# A Nanobody Against a Bacterial YtkA-like Protein

A phenylalanine projects from a loop of this bacterial YtkA-like domain-containing protein, with a second aromatic ring and several acidic side chains nearby. This case follows changes to a nanobody modelled against that surface. All structures and binding outcomes are computational estimates, and none has been measured.

Target sequence: MQVSKHISIIWTFLFLISCNENNTLSPQFEPEITNNTDSFEFQATGVNNVTQTLTYTWENTGTQANINQASIITSGSATLKIEDTNGEVVYQKDLKENGNFSSVFGFSGDWKITVTLSKMSGDINFRVEKSTP

Starting nanobody: QVQLVESGGGLVQAGGSLRLSCVVSGSISSDYILGWYRQAPGKQRELVAAITSDGDTNYVDSVKGRFTISKDNAKKTVYLQMNSLKPEDTADYFCNLRQKTYKSESVWGQGTQVTVSS

Predicted starting complex, target first:
Amino acid sequence: MQVSKHISIIWTFLFLISCNENNTLSPQFEPEITNNTDSFEFQATGVNNVTQTLTYTWENTGTQANINQASIITSGSATLKIEDTNGEVVYQKDLKENGNFSSVFGFSGDWKITVTLSKMSGDINFRVEKSTP
Amino acid sequence: QVQLVESGGGLVQAGGSLRLSCVVSGSISSDYILGWYRQAPGKQRELVAAITSDGDTNYVDSVKGRFTISKDNAKKTVYLQMNSLKPEDTADYFCNLRQKTYKSESVWGQGTQVTVSS
């Protein structure tokens, strides 16, 4: 068995640990995502001058979502948009607006969560959860 | 094909009441959201109240305890009972229908004006 083959396997596995750090690349921006039925969480720290649009499919079994936003935007901008299973916008807000919010009613199923960053630096944190009466 | 016709607006003194009606013509699916929105001059249109086909309701905080949304399925009508009206409730009130279909667009009524005098 060749030593080079062993090193190549280890080497390939370890080099997926990249993060968004470059202003000239879409840096390998790797937010921490928890995407479960009825609960979605997004966290990114130390974001440095990133321009990127991220989309996620999130299963919501209810007709409304509660959103908690807790971000620090030091430069640039970041927005959160949520569309229900029919593609209708049920929530749209600048991520610098921290607090607890509710979406309007939408239809249950696969909702689309879109995070849009424009030359954004700071920390992003938000949670989207099925609203229960 | 689907049309919404609002009625029941008018001039009322503060503390008074009005009942808005929105009649839906055409076929509606079993899975829908009916809502009342309002727009005052120089302001954005805002949700006032919504009711789902299952009967769940939601209200903007400023109208909770004063306004009640309800529906009559046989008459295909949604109502907004507005009590304890304030001058701040003065707006054009619109009915809205959303139905669970592929990429369906909202259907809006023409609006009915509510004016609350002090």

Numbering runs sequentially along each chain, without an antibody scheme. Initially, nanobody Ile33, Ala50, Thr52 and Asn58 surround target Phe105, while nanobody Asp31, Ile33, Arg98 and Lys100 meet target Phe107. Every change is made in the nanobody, and each mutant is built on and compared with the best design so far.

## R98F+E105M

R98F+E105M ranks much worse. In CDR3, Arg98 forms a salt bridge with target Asp84 and a hydrogen bond to the target's Phe105 backbone, neither of which a phenylalanine side chain can supply. Nanobody Glu105 has no consistent contact. The mutant cannot be placed reliably, so blaming the lost arginine is an inference.

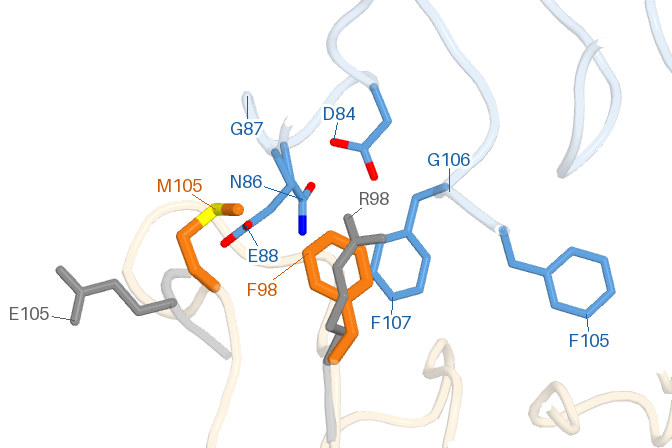
R98F+E105M is laid onto the earlier pose near target Asp84, Glu88 and Phe107, with old side chains gray, new ones orange and target residues blue. Dashes in these pictures mark polar contacts in a single prediction; the description keeps to bonds found in a majority of the models.

## N58S+K100H

The calculation disfavors N58S+K100H. Asn58 in CDR2 touches target Phe105, while Lys100 in CDR3 lies along target Phe107 and hydrogen-bonds to the target's Ser108 backbone. Both replacements have less reach, but the modelled complex is uncertain and their effects cannot be separated.

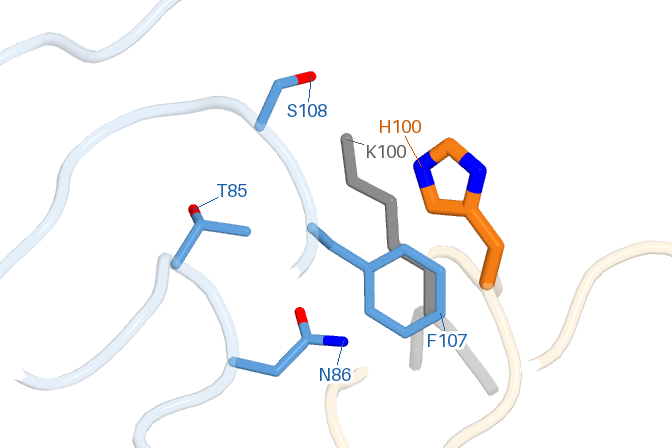
K100H is shown beside target Phe107 and Ser108.

## D56L

D56L is predicted to boost binding. Asp56 in CDR2 only grazes target Phe105, whereas leucine rests against target Pro133. A hydrocarbon side chain probably suits these nonpolar rings better than a carboxylate, which prefers to stay hydrated. This mutant becomes the best design so far.

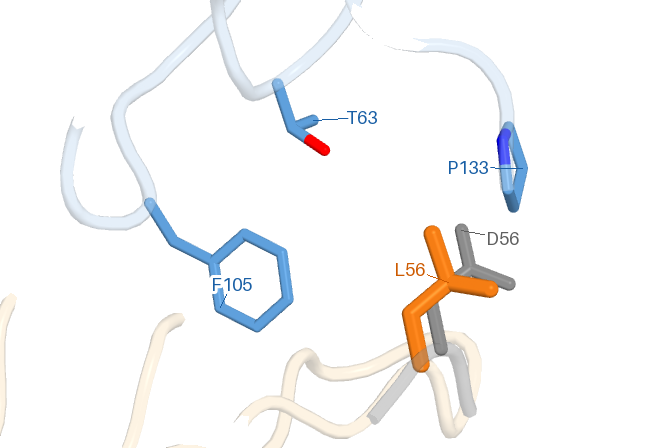
D56L is shown with target Thr63, Phe105 and Pro133.

## K100W

K100W is predicted to be severely damaging. Tryptophan still meets target Phe107 but loses the lysine's hydrogen bonds to the backbone and side chain of target Ser108. Nanobody Gln99 also loses its backbone hydrogen bond to target Asn86, which nanobody Ser104 now touches. The bulky ring apparently cannot make up for these polar links.

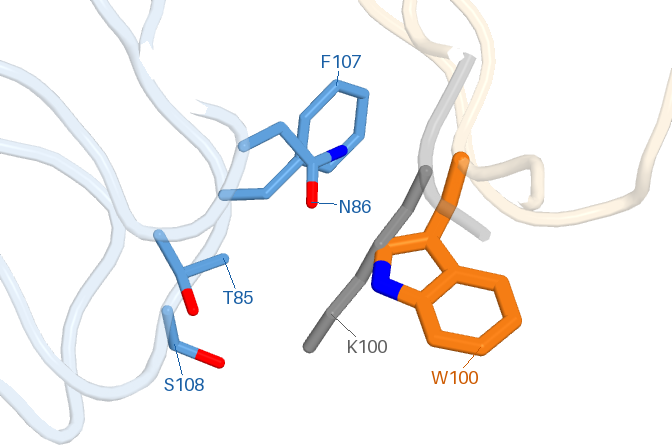
K100W is shown among target Asn86, Phe107 and Ser108.

## Y32G+I33V

With Y32G+I33V, the design ranks far worse. In CDR1, Tyr32 only brushes target Phe107, but Ile33 spans target Phe105, Gly106 and Phe107. Valine may underfill that space and glycine may loosen the loop, though no dependable pose emerges to support either explanation.

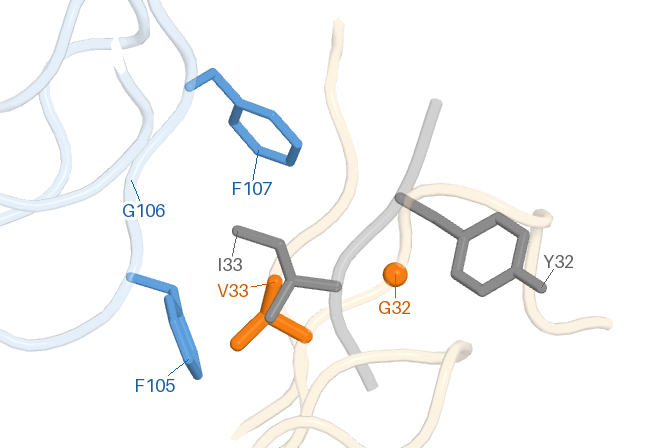
Y32G+I33V is shown against target Phe105, Gly106 and Phe107.

## R98V

R98V is predicted to diminish binding sharply. Valine keeps the arginine's contacts with target Glu88 and Phe107, and nanobody Ser104 gains one with target Asn86. Gone are the salt bridge to target Asp84 and the hydrogen bond to the target's Phe105 backbone. This single change suggests that nonpolar contact cannot replace arginine's charged tip.

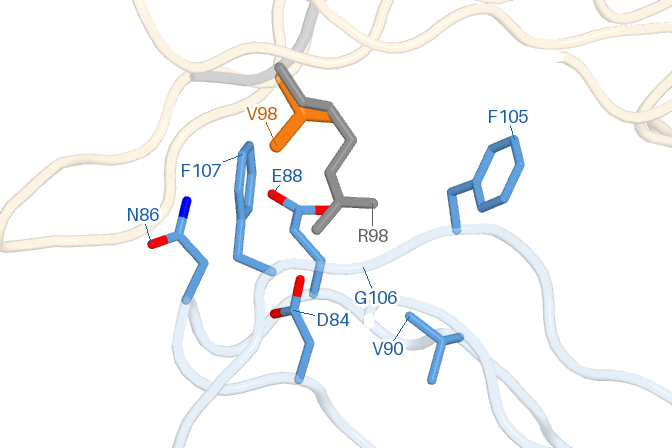
R98V is shown with target Asp84, Glu88, Phe105 and Phe107.

## Y32L+R98D

Y32L+R98D is strongly disfavored by the calculation, and the mutant has no trustworthy placement. Aspartate would bring negative charge toward target Asp84 and Glu88, making repulsion plausible. The effect of replacing Tyr32, at the fringe of target Phe107, remains unresolved.

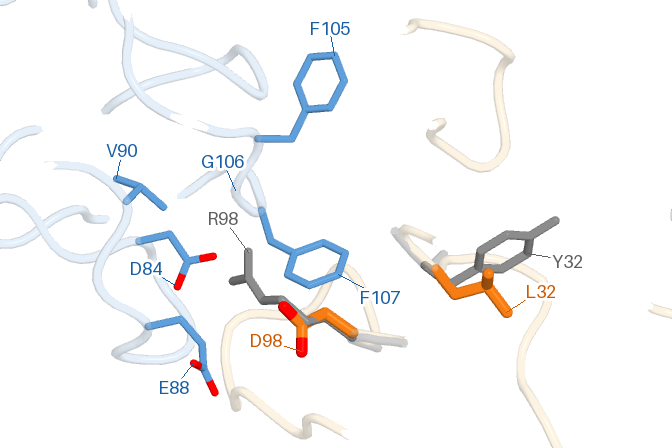
Y32L+R98D is overlaid on the earlier pose near target Asp84, Glu88 and Phe107.

## R98W

R98W ranks much worse. Tryptophan is large and can donate a hydrogen bond, but it has no positive charge to pair with target Asp84. Its binding geometry is uncertain, yet the outcome fits a need for arginine's chemistry rather than its bulk.

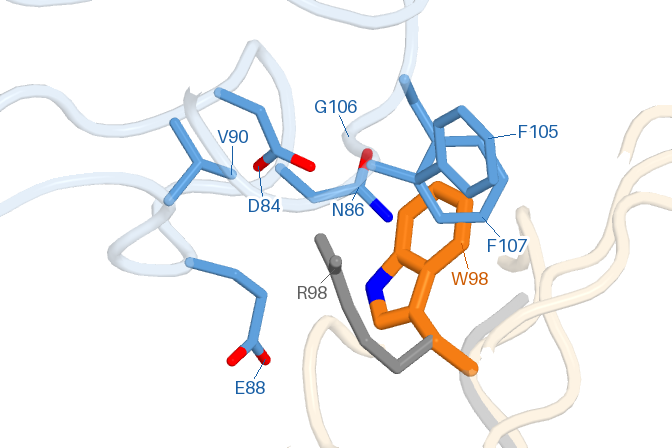
R98W is superimposed on the earlier pose beside target Asp84, Glu88 and Phe107.

## A50D+S106K

A50D+S106K is predicted to diminish binding. In CDR3, Lys106 forms a salt bridge with target Glu88, which serine scarcely reached, while nanobody Arg98 loses contact with that glutamate. In CDR2, Asp50 touches target Phe105 as alanine did, and Leu56 now meets that ring too. Placing a carboxylate against an aromatic ring may cost more than the new bridge returns, although neither change is tested alone.

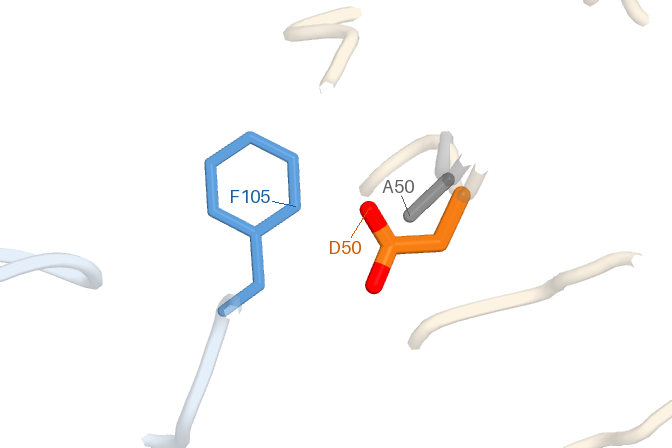
A50D is shown next to target Phe105.

## N58L+S104G

The calculation favors N58L+S104G. Leu58 keeps asparagine's contact with target Phe105 and adds target Val104, extending the nonpolar face of CDR2. In CDR3, Gly104 lightly touches target Asn86, where serine had no lasting contact. Better hydrophobic packing is a plausible cause, but the glycine may also contribute. Both changes are carried forward.

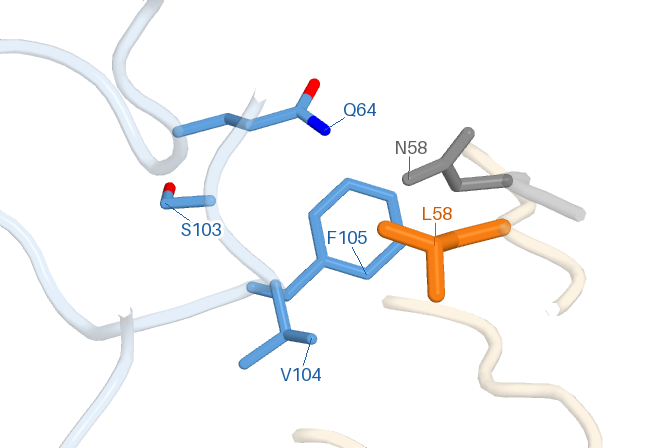
N58L is shown with target Val104 and Phe105.

## I33R

I33R is predicted to be highly damaging. A long, charged side chain replaces the compact hydrocarbon lying across target Phe105, Gly106 and Phe107. Crowding and the cost of burying charge are likely reasons, though the complex cannot be modelled with confidence.

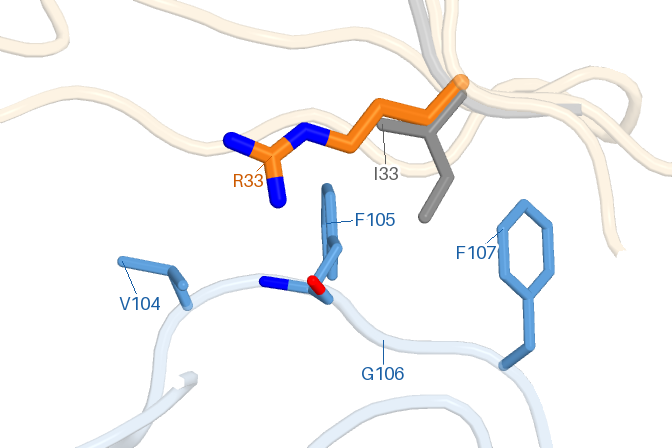
I33R is laid onto the earlier pose at target Phe105, Gly106 and Phe107.

## L58I

L58I ranks worse. Both isomers touch target Val104 and Phe105, so the contacts do not explain the difference. Isoleucine branches closer to the backbone and may fit less comfortably.

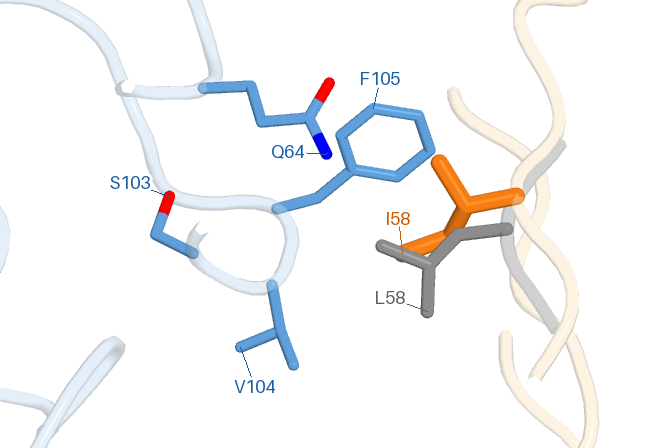
L58I is shown beside target Val104 and Phe105.

## D31Y

D31Y is disfavored by the calculation. Asp31 in CDR1 sits against target Phe107, whereas the larger tyrosine only skims it. An aromatic neighbor offers no stacking benefit unless the backbone can position it, which seems not to happen here.

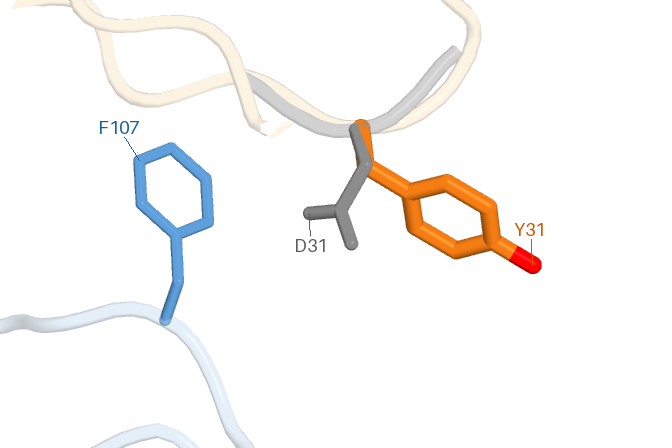
D31Y is shown near target Phe107.

## K100H+K103S

K100H+K103S is predicted to be damaging. His100 retains contact with target Phe107 but loses lysine's hydrogen bonds to target Ser108. Further along CDR3, Ser103 gives up the contact that Lys103 makes with target Asn86. Either loss could account for the result.

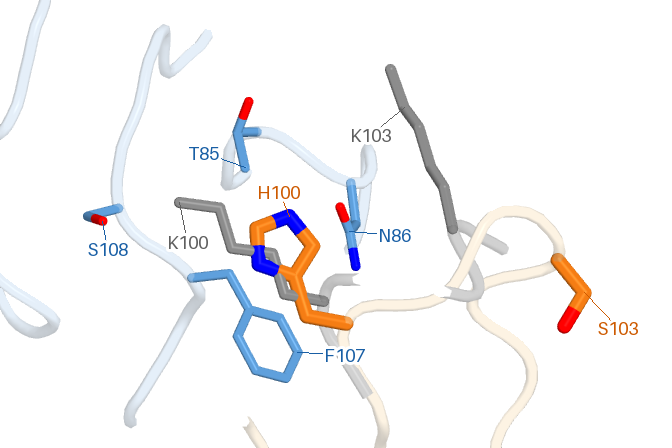
K100H+K103S is shown with target Asn86, Phe107 and Ser108.

## L56R+K100I

L56R+K100I ranks far worse and yields no convincing complex. Arginine puts a charge where Leu56 meets target Phe105 and Pro133, while isoleucine cannot reproduce the hydrogen bonds from Lys100 to target Ser108. Both look like chemical mismatches, but their shares are unknown.

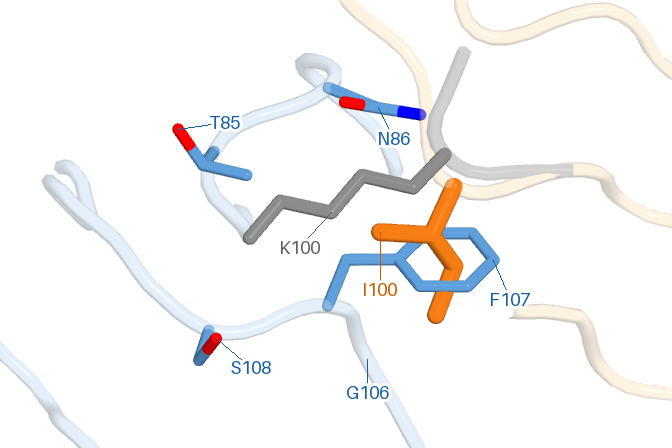
K100I is overlaid on the earlier pose near target Phe107 and Ser108.

## Y102K

Y102K is predicted to be advantageous. Neither tyrosine nor lysine at this CDR3 position keeps any regular contact with the target, so the contacts leave the gain unexplained. An effect on loop shape or long-range electrostatics is possible. Lys102 joins the best design so far.

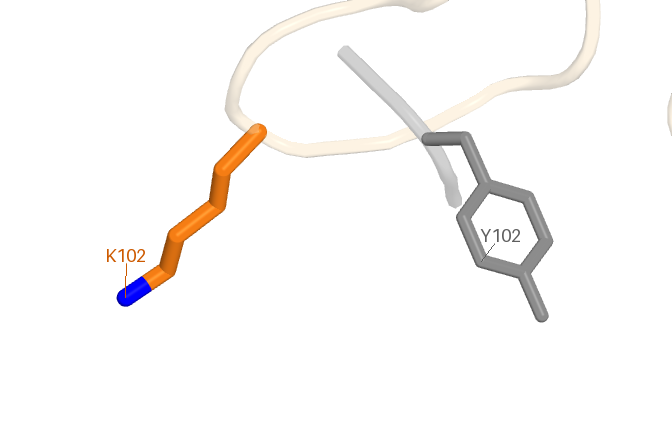
Y102K is shown with the old binder laid onto the new pose and no target residue close enough to draw.

## G104I

G104I ranks worse. Glycine hardly reaches target Asn86, whereas isoleucine presses against both it and target Phe107. Meanwhile, nanobody Lys100 loses its hydrogen bonds to target Ser108. The added bulk seems to gain packing at the expense of a more useful polar arrangement.

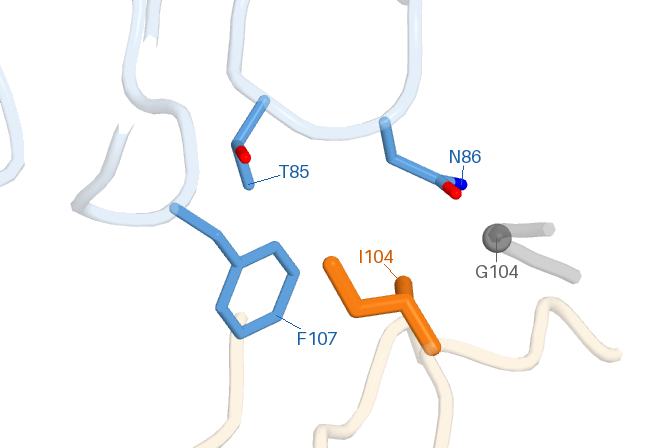
G104I is shown with target Thr85, Asn86 and Phe107.

## The final design

The best design overall carries D56L+N58L+Y102K+S104G. It ranks far better than the starting nanobody, and its interface is predicted with confidence.

Final sequence: QVQLVESGGGLVQAGGSLRLSCVVSGSISSDYILGWYRQAPGKQRELVAAITSDGLTLYVDSVKGRFTISKDNAKKTVYLQMNSLKPEDTADYFCNLRQKTKKGESVWGQGTQVTVSS

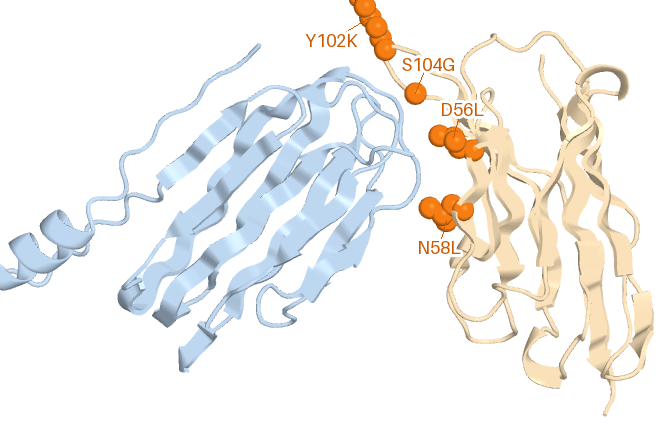
The final complex has the target in pale blue, the nanobody in pale orange and the side chains that differ from the start as orange spheres.

## What this target wants from a binder

The predictions favor a closely fitted, largely nonpolar surface around target Val104, Phe105 and Pro133. Nanobody Leu56 and Leu58 supply it alongside Ala50, Thr52 and framework Leu47, while Ile33 bridges to target Phe107. Shape matters as well as hydrophobicity: leucine is preferred to isoleucine at nanobody position 58, and aspartate to tyrosine at 31.

Around target Phe107, the predictions favor long, basic side chains in CDR3, whose stems rest on the ring and whose tips reach polar partners. Arg98 pairs with target Asp84, Lys100 hydrogen-bonds to target Ser108, and the Gln99 backbone between them engages target Asn86. Glycine is preferred to isoleucine at nanobody position 104, and lysine to tyrosine at 102, the latter for unclear reasons.

The calculations argue against replacing Arg98 or Lys100, placing charge at nanobody position 33 and, less certainly, placing it at 50 or 56. Extra packing is disfavored where it comes at the cost of the CDR3 hydrogen bonds.